# Fitting a nanobody to ribosome-binding factor A

How do you cover exposed, oily side chains when charged groups lie right beside them? This site on ribosome-binding factor A, from an unclassified Parcubacteria group bacterium, presents phenylalanines and a proline across strands and loops, bordered by acidic residues and a lysine.

Target sequence: MSERMLHVNERIQQVLAEVLSKEAEIPAEYFISVTKVNCAPNLRNAFVSVSIFPFAKAKEGLEYLNKHKRFIQGLFGEHINLKFTPVIEYRLDESEQTADEIYQIIDHL

Starting nanobody: DVQLQESGGGLVQAGGSLRLSCAASGSISSLLWVGWWRQAPGKEREFVARILFNGGTFLADSVKGRFTISIDSAENTLALQMNRLKPEDTAVYYCFAINKREYWGQGTQVTVSS

Backbone model:
């Protein structure tokens, strides 16, 4: 990944995290963190991985984000200063659970 | 890793009060989100109240005005003051915290008799 794209991904992560925490009216029972951003080099689209707690409600929290996607996209666009405003695509980040599963497998080999 | 232990549950008559406490193994002020969930028999776990790292508090509509959530920094505990208890408040109450992971206590039973 180019140094430019690392900077773009970091900027998207910062702006989106602030929007989600301050302006997006996320229900108080969810805690949502932006964990990873992969923006296309043409700046048209970005995949955003989120952790949503508690895990038992993670799918409901993702459905909330998708239901309010246009509203959040508008807020994001007001704060991001890029040549294009990437369309955000949300995904759940389950990487910590997956890492734990791998360690358990390794311990039994 | 954070270990959470609840105390203060019990049996109380409707209209009464209880105070729940949750002790944490690490500094409770270092946690991003600390709060309470509850689960009645045959129902899903439901949100009760939480405090964010910045001190911002939020209570569910069903308990707003009756419950108060606070942190006791000197004792390193999270507290839930429950006043004007109703039979509908009968549940196991779980302390819950978020750092990089979610952490749950084992739960404390609250039973409100009519």
């Amino acid at each position: 990944m180019s140094e430019r794209m690392l900077h773009v991904n970091e900027r998207i992560q910062q702006v989106l995290a602030e929007v989600l925490s301050k302006e997006a009216e996320i229900p108080a029972e969810y805690f949502i963190s932006v964990t990873k951003v992969n923006c296309a080099p043409n700046l048209r689209n970005a995949f955003v991985s989120v952790s949503i707690f508690p895990f038992a409600k993670a799918k409901e929290g993702l459905e909330y984000l998708n239901k309010h996607k246009r509203f959040i996209q508008g807020l994001f666009g007001e704060h991001i200063n890029l040549k294009f405003t990437p369309v955000i695509e949300y995904r759940l980040d389950e990487s910590e659970q997956t890492a734990d599963e791998i360690y358990q497998i390794i311990d039994h080999l | 890793d954070v270990q959470l232990q609840e105390s203060g549950g019990g049996l109380v008559q409707a209209g009464g009060s209880l105070r729940l406490s949750c002790a944490a193994s690490g500094s409770i002020s270092s946690l991003l989100w600390v709060g309470w969930w509850r689960q009645a028999p045959g129902k899903e776990r439901e949100f009760v109240a939480r405090i964010l790292f910045n001190g911002g508090t939020f209570l569910a509509d069903s308990v707003k005005g009756r419950f108060t959530i606070s942190i006791d920094s000197a004792e390193n505990t999270l507290a839930l003051q429950m006043n004007r208890l109703k039979p509908e408040d009968t549940a196991v109450y779980y302390c819950f915290a978020i750092n990089k992971r979610e952490y749950w206590g084992q739960g404390t039973q609250v039973t409100v008799s009519s």

All structures and binding effects here are computed, with no experimental measurements behind them. Each design modifies the baseline, the best design so far. Numbering runs sequentially along each chain, without an antibody scheme, and CDR1 to CDR3 are the nanobody's variable loops.

## K100Q

Can glutamine replace binder K100, a CDR3 residue that only grazes target F53 and E96? The result is a large predicted loss, with no reliable bound arrangement. Losing a positive charge near an acidic residue may matter, though such light contact hardly explains the size of the effect.

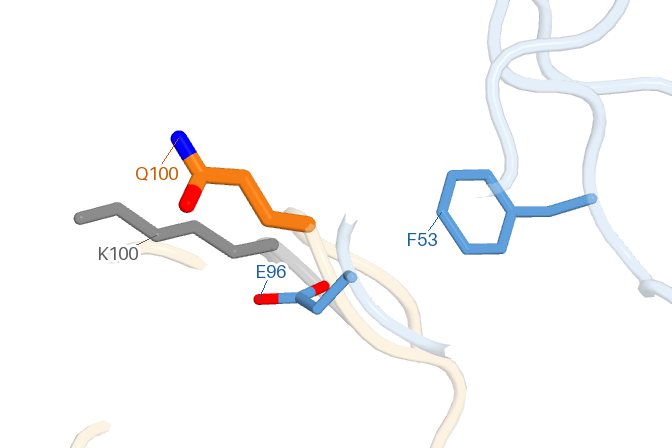
K100Q overlaid on the baseline pose near target F53 and E96, with the old side chain gray, the new one orange and target residues blue. Here and below, any dashes link polar atoms that lie close in one sampled model; only those that persist from model to model count as bonds in the text.

## L32F + R50W

What if aromatic rings replace binder L32, which rests on target F31, and binder R50, which brushes target A28? This design is a far poorer predicted binder and cannot be placed with confidence. The rings may crowd the interface, but their effects cannot be separated.

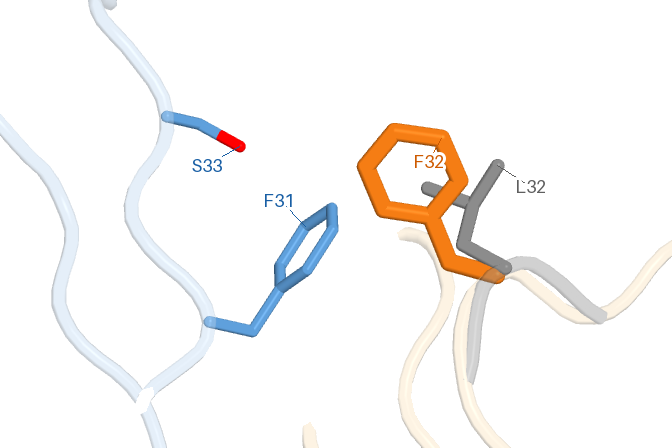
L32F overlaid on the baseline pose beside target F31 and S33.

## L32Y + R101Y + E102P

Binder L32 touches target F31, binder R101 forms salt bridges with target E96 and D100, and binder E102 lies against target F53, P54 and F55, hydrogen-bonding to the F55 backbone. What happens when all three change?

Predicted binding falls sharply, and no convincing complex emerges. Tyrosine lacks arginine's charge and proline lacks glutamate's hydrogen-bonding groups, so there are several possible causes.

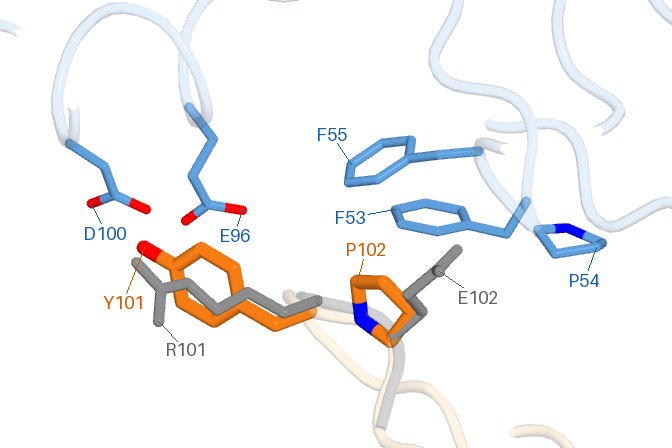
E102P and R101Y overlaid on the baseline pose near target F53, P54, F55, E96 and D100.

## F96M + I98V

How do smaller side chains fare at binder F96, which contacts target P54, and binder I98, which contacts target F31 and F53? They are predicted to improve binding, and both enter the baseline.

M96 reaches target F53 as well as P54, while V98 keeps both partners. Elsewhere, binder W33 gains a hydrogen bond to the target A28 backbone, and binder E102 stops packing against target F53. Flexible methionine and compact valine may together fit the rigid rings more easily.

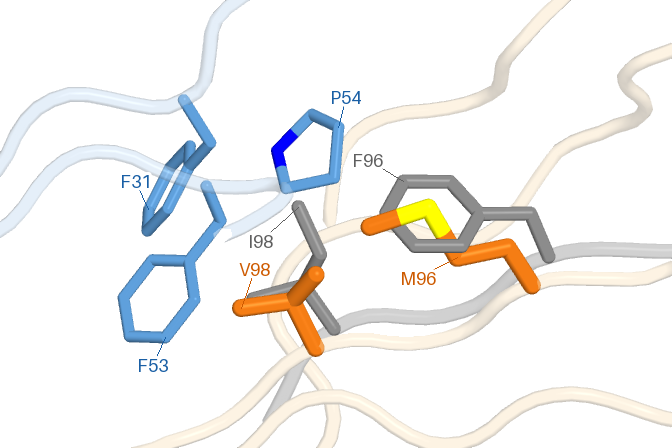
I98V and F96M with target F31, F53 and P54.

## L32M + W33M + F58A

Binder L32 and W33 lean on target F31, while target A28 meets both binder F58 and the hydrogen bond from W33. Can two methionines and an alanine take over? The design is a better predicted binder and becomes the baseline.

Both methionines contact target F31, but the hydrogen bond disappears and A58 scarcely reaches target A28. Binder L52, E102 and W104 pick up target F31, F53 and P54, respectively, while binder W37 loses target K57 and binder M96 loses target F53. Shedding bulky rings may let the surfaces settle differently.

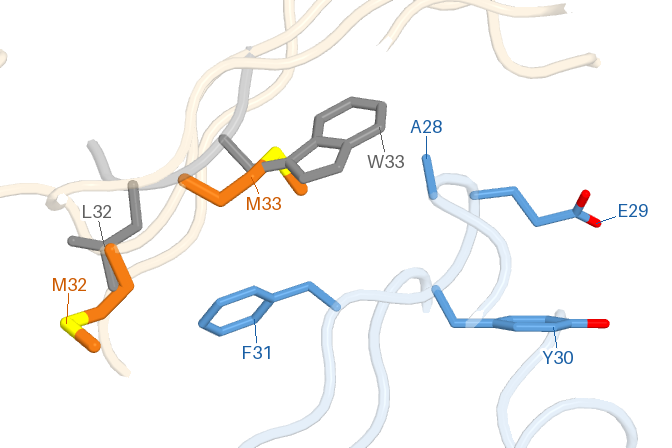
W33M and L32M with target A28, E29, Y30 and F31.

## R50H + E102G

Can histidine replace binder R50, lightly touching target A28, while glycine replaces binder E102 against target F53, P54 and F55? The pair is predicted to impair binding severely, leaving the nanobody's placement uncertain. Glycine has no side chain to lay against these residues, though histidine may also contribute.

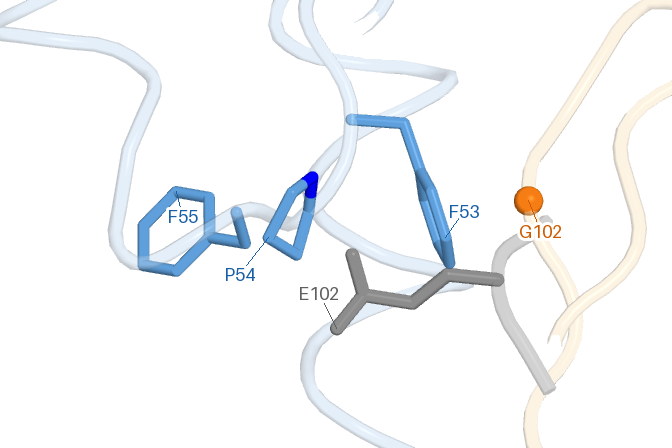
E102G with target F53, P54 and F55.

## M96L + V98L + R101K

In this baseline, binder M96 meets target P54, binder V98 meets target F31 and F53, and binder R101 meets target Y103. What do conservative substitutions do here? They bring a large predicted loss.

L98 keeps both phenylalanine contacts, but L96 only skims the proline and K101 has no consistent partner. Shape and reach may matter even when hydrophobicity and charge are preserved.

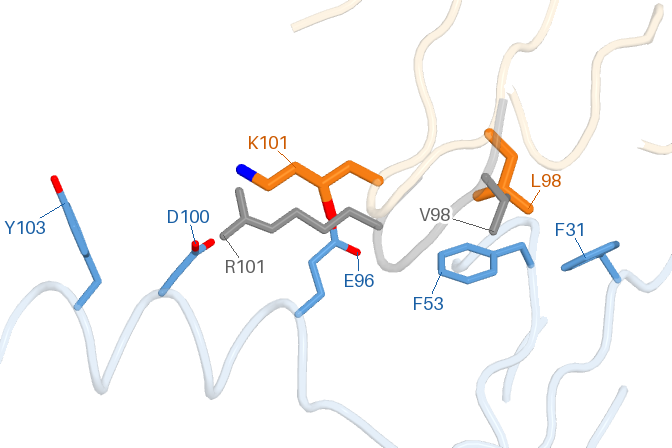
V98L and R101K with target F31, F53, E96, D100 and Y103.

## F53S

Does serine make a difference at the binder's own F53, a CDR2 residue with no persistent target contact? It yields a predicted gain and is carried forward. S53 has no persistent contact either, so direct interactions do not explain the improvement.

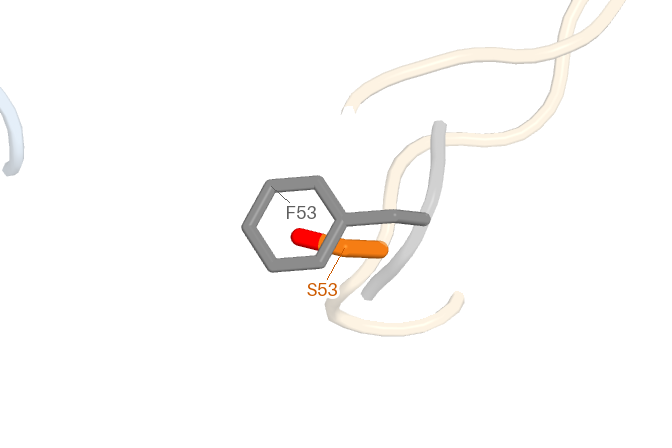
Binder substitution F53S, with no target residue close enough to draw.

## E102D

What if binder E102, which lines target F53, P54 and F55, is shortened by one carbon? Predicted binding is essentially unchanged, and the baseline keeps glutamate.

D102 packs against only target F53 but retains the hydrogen bond to the F55 backbone, and binder R101 gains a salt bridge with target D100. A carboxylate suits an exposed backbone NH, which may be why either acid serves.

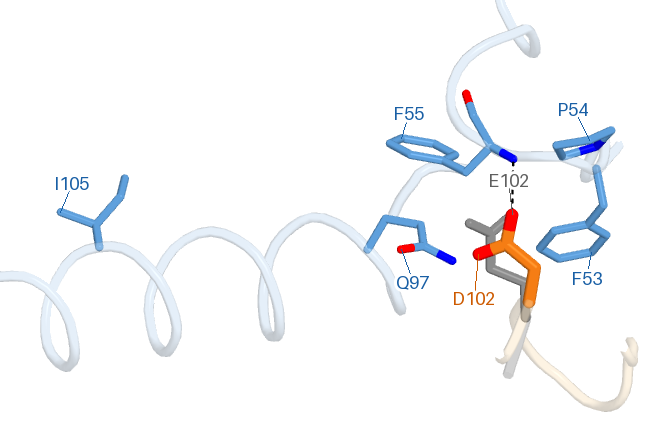
E102D with target F53, P54, F55, Q97 and I105.

## R50E + L52I + R101P

Binder R50 brushes target A28, binder L52 rests on target F31, and binder R101 now contacts target E96 and forms a salt bridge with target E101. How does replacing all three turn out?

The design is a much poorer predicted binder, without a dependable pose. Removing two positive charges and adding a negative one plausibly works against this acid-bordered site.

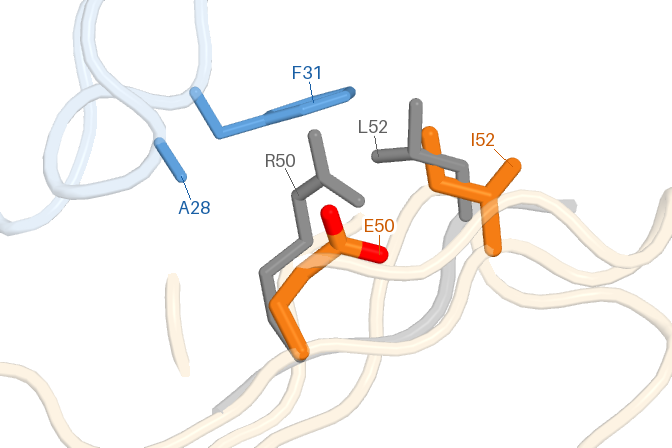
L52I and R50E overlaid on the baseline pose near target A28 and F31.

## R50G

What does glycine alone do at binder R50, given its faint contact with target A28? It causes a large predicted loss, and no clear binding mode remains. The contact does not account for this. Arginine may support neighboring binder side chains or supply useful charge.

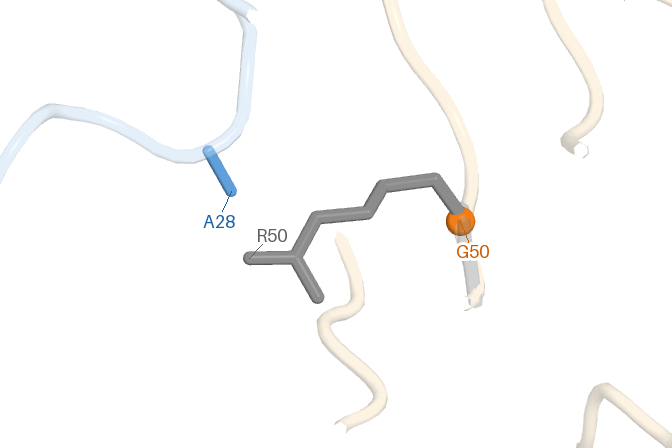
R50G overlaid on the baseline pose beside target A28.

## E102I

Would hydrophobic isoleucine suit the place of binder E102, against target F53, P54 and F55? It is predicted to impair binding greatly, with no trustworthy pose. Its side chain cannot hydrogen-bond to the target backbone, which may outweigh any oily contact it offers.

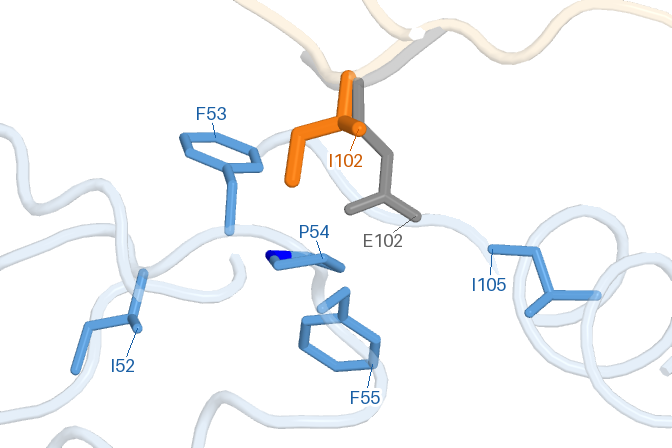
E102I overlaid on the baseline pose near target I52, F53, P54, F55 and I105.

## N54V + R101Y

Binder N54 has no regular target partner, whereas binder R101 engages target E96 and E101. What do valine and tyrosine offer? They make a poorer predicted binder.

V54 remains unengaged, and Y101 only grazes target F53 and E96. The missing salt bridge is a likely cause, though an effect of valine cannot be excluded.

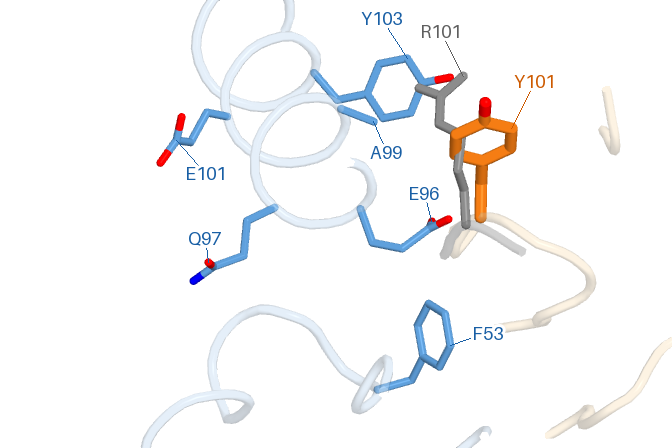
R101Y with target F53, E96, Q97, A99, E101 and Y103.

## E102L

Can leucine, branched farther out than isoleucine, stand in for binder E102 along target F53, P54 and F55? The predicted loss is again large, and the complex is poorly defined. This points toward the missing carboxylate more than the position of the branch.

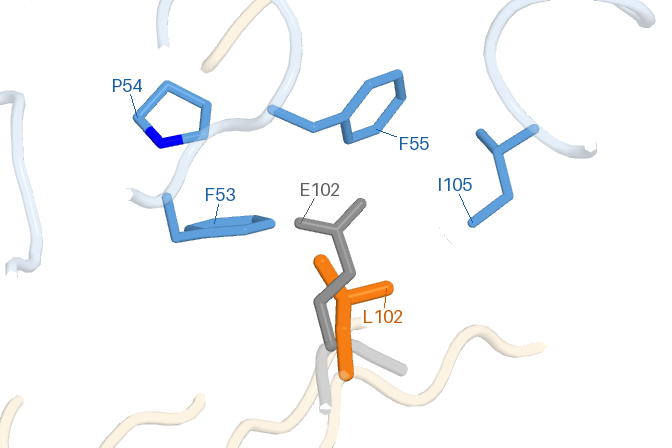
E102L with target F53, P54, F55 and I105.

## M32N

What happens when binder M32, lying against target F31, becomes polar asparagine? Predicted binding stays about level, and methionine remains in the baseline. N32 still contacts the ring, suggesting that this position does not require a hydrophobic side chain.

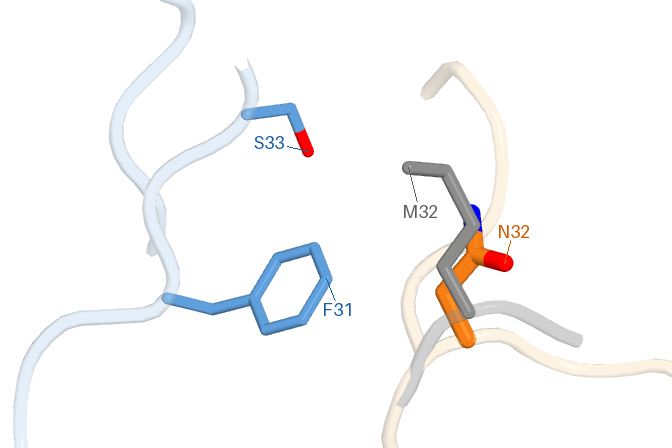
M32N with target F31 and S33.

## V98A + R101N

Binder V98 spans target F31 and F53, and binder R101 reaches target E96 and E101. Can both be shortened? The substitutions are predicted to impair binding.

A98 keeps only target F53, and N101 merely brushes target F53, F55 and E96. Binder E44 also loses a salt bridge with target K57, and binder W104 leaves target P54. Reduced reach and charge may loosen the wider interface.

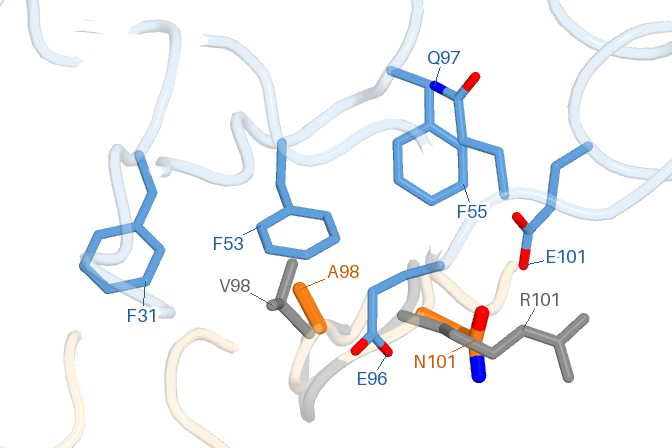
R101N and V98A with target F31, F53, F55, E96, Q97 and E101.

## L52R + N54L

What if arginine replaces binder L52 on target F31, and leucine replaces binder N54, which lacks a stable contact? The outcome is a predicted loss.

R52 keeps target F31, touches target S21 and hydrogen-bonds to its backbone, while L54 finds no lasting partner. The added contacts do not explain the loss, though partly burying a charge could be costly.

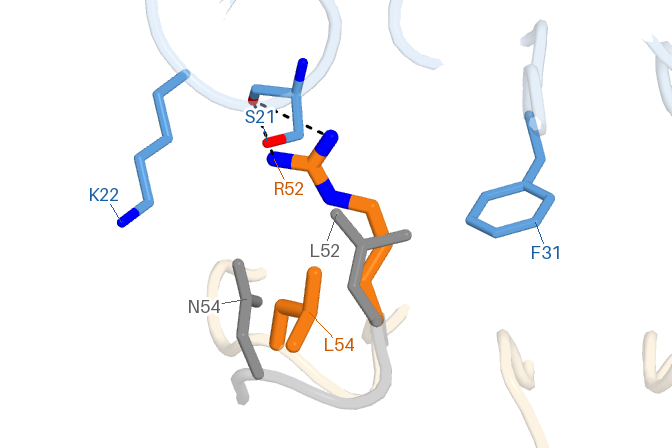
L52R and N54L with target S21, K22 and F31.

## E102W

Could tryptophan pair with the rings of target F53, P54 and F55, where binder E102 sits? This design is a far poorer predicted binder and finds no credible pose. Tryptophan is bulky and cannot accept a hydrogen bond as a carboxylate does, and either property may be responsible.

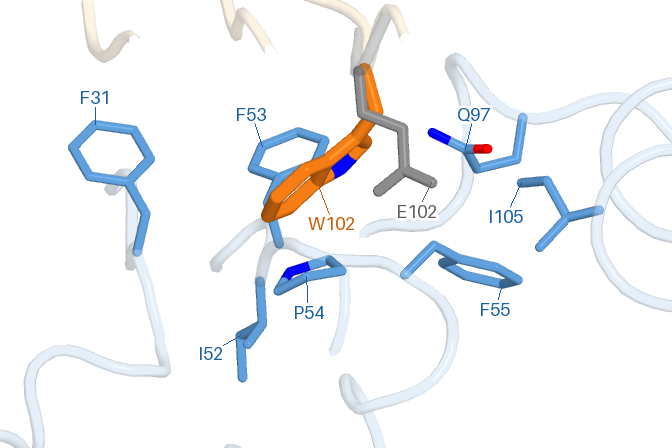
E102W overlaid on the baseline pose among target residues including F31, F53, P54 and F55.

## What this target wants from a binder

The best design carries L32M + W33M + F53S + F58A + F96M + I98V. It is a far better predicted binder than the starting nanobody, with moderate confidence in its modelled interface.

Final sequence: DVQLQESGGGLVQAGGSLRLSCAASGSISSLMMVGWWRQAPGKEREFVARILSNGGTALADSVKGRFTISIDSAENTLALQMNRLKPEDTAVYYCMAVNKREYWGQGTQVTVSS

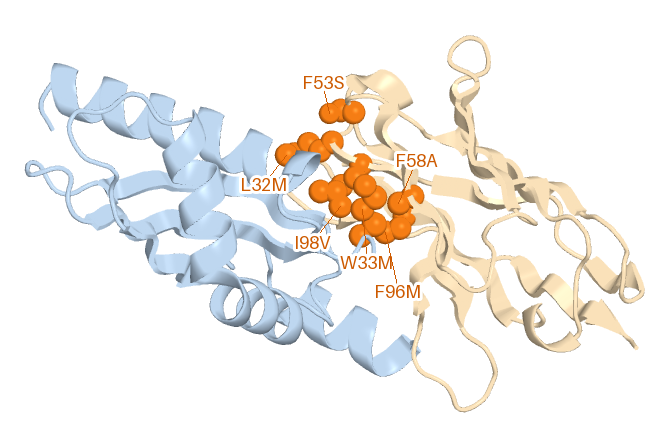
The final complex, with the target pale blue, the binder pale orange and side chains that differ from the start as orange spheres.

The predictions favor medium-sized hydrophobic side chains over the target's rings. Binder M32, M33, L52 and V98 surround target F31, with V98 also reaching target F53, and position 32 tolerates asparagine. Binder M96 joins framework W37 and W104 around target P54. The favorable packing substitutions come in groups, so none earns individual credit.

Around that patch, the predictions favor specific polar partners. An acid at binder position 102, glutamate or aspartate, hydrogen-bonds to the target F55 backbone. Binder R101 pairs with target E101, binder K100 lies against target E96, and binder E44 pairs with target K57. Binder R50 and S53 are also favored, despite little or no direct contact.

The predictions argue against hydrophobic replacements at binder position 102 and against giving up R50 or K100. Every design replacing binder R101 is also a poorer predicted binder, although each carries other substitutions too.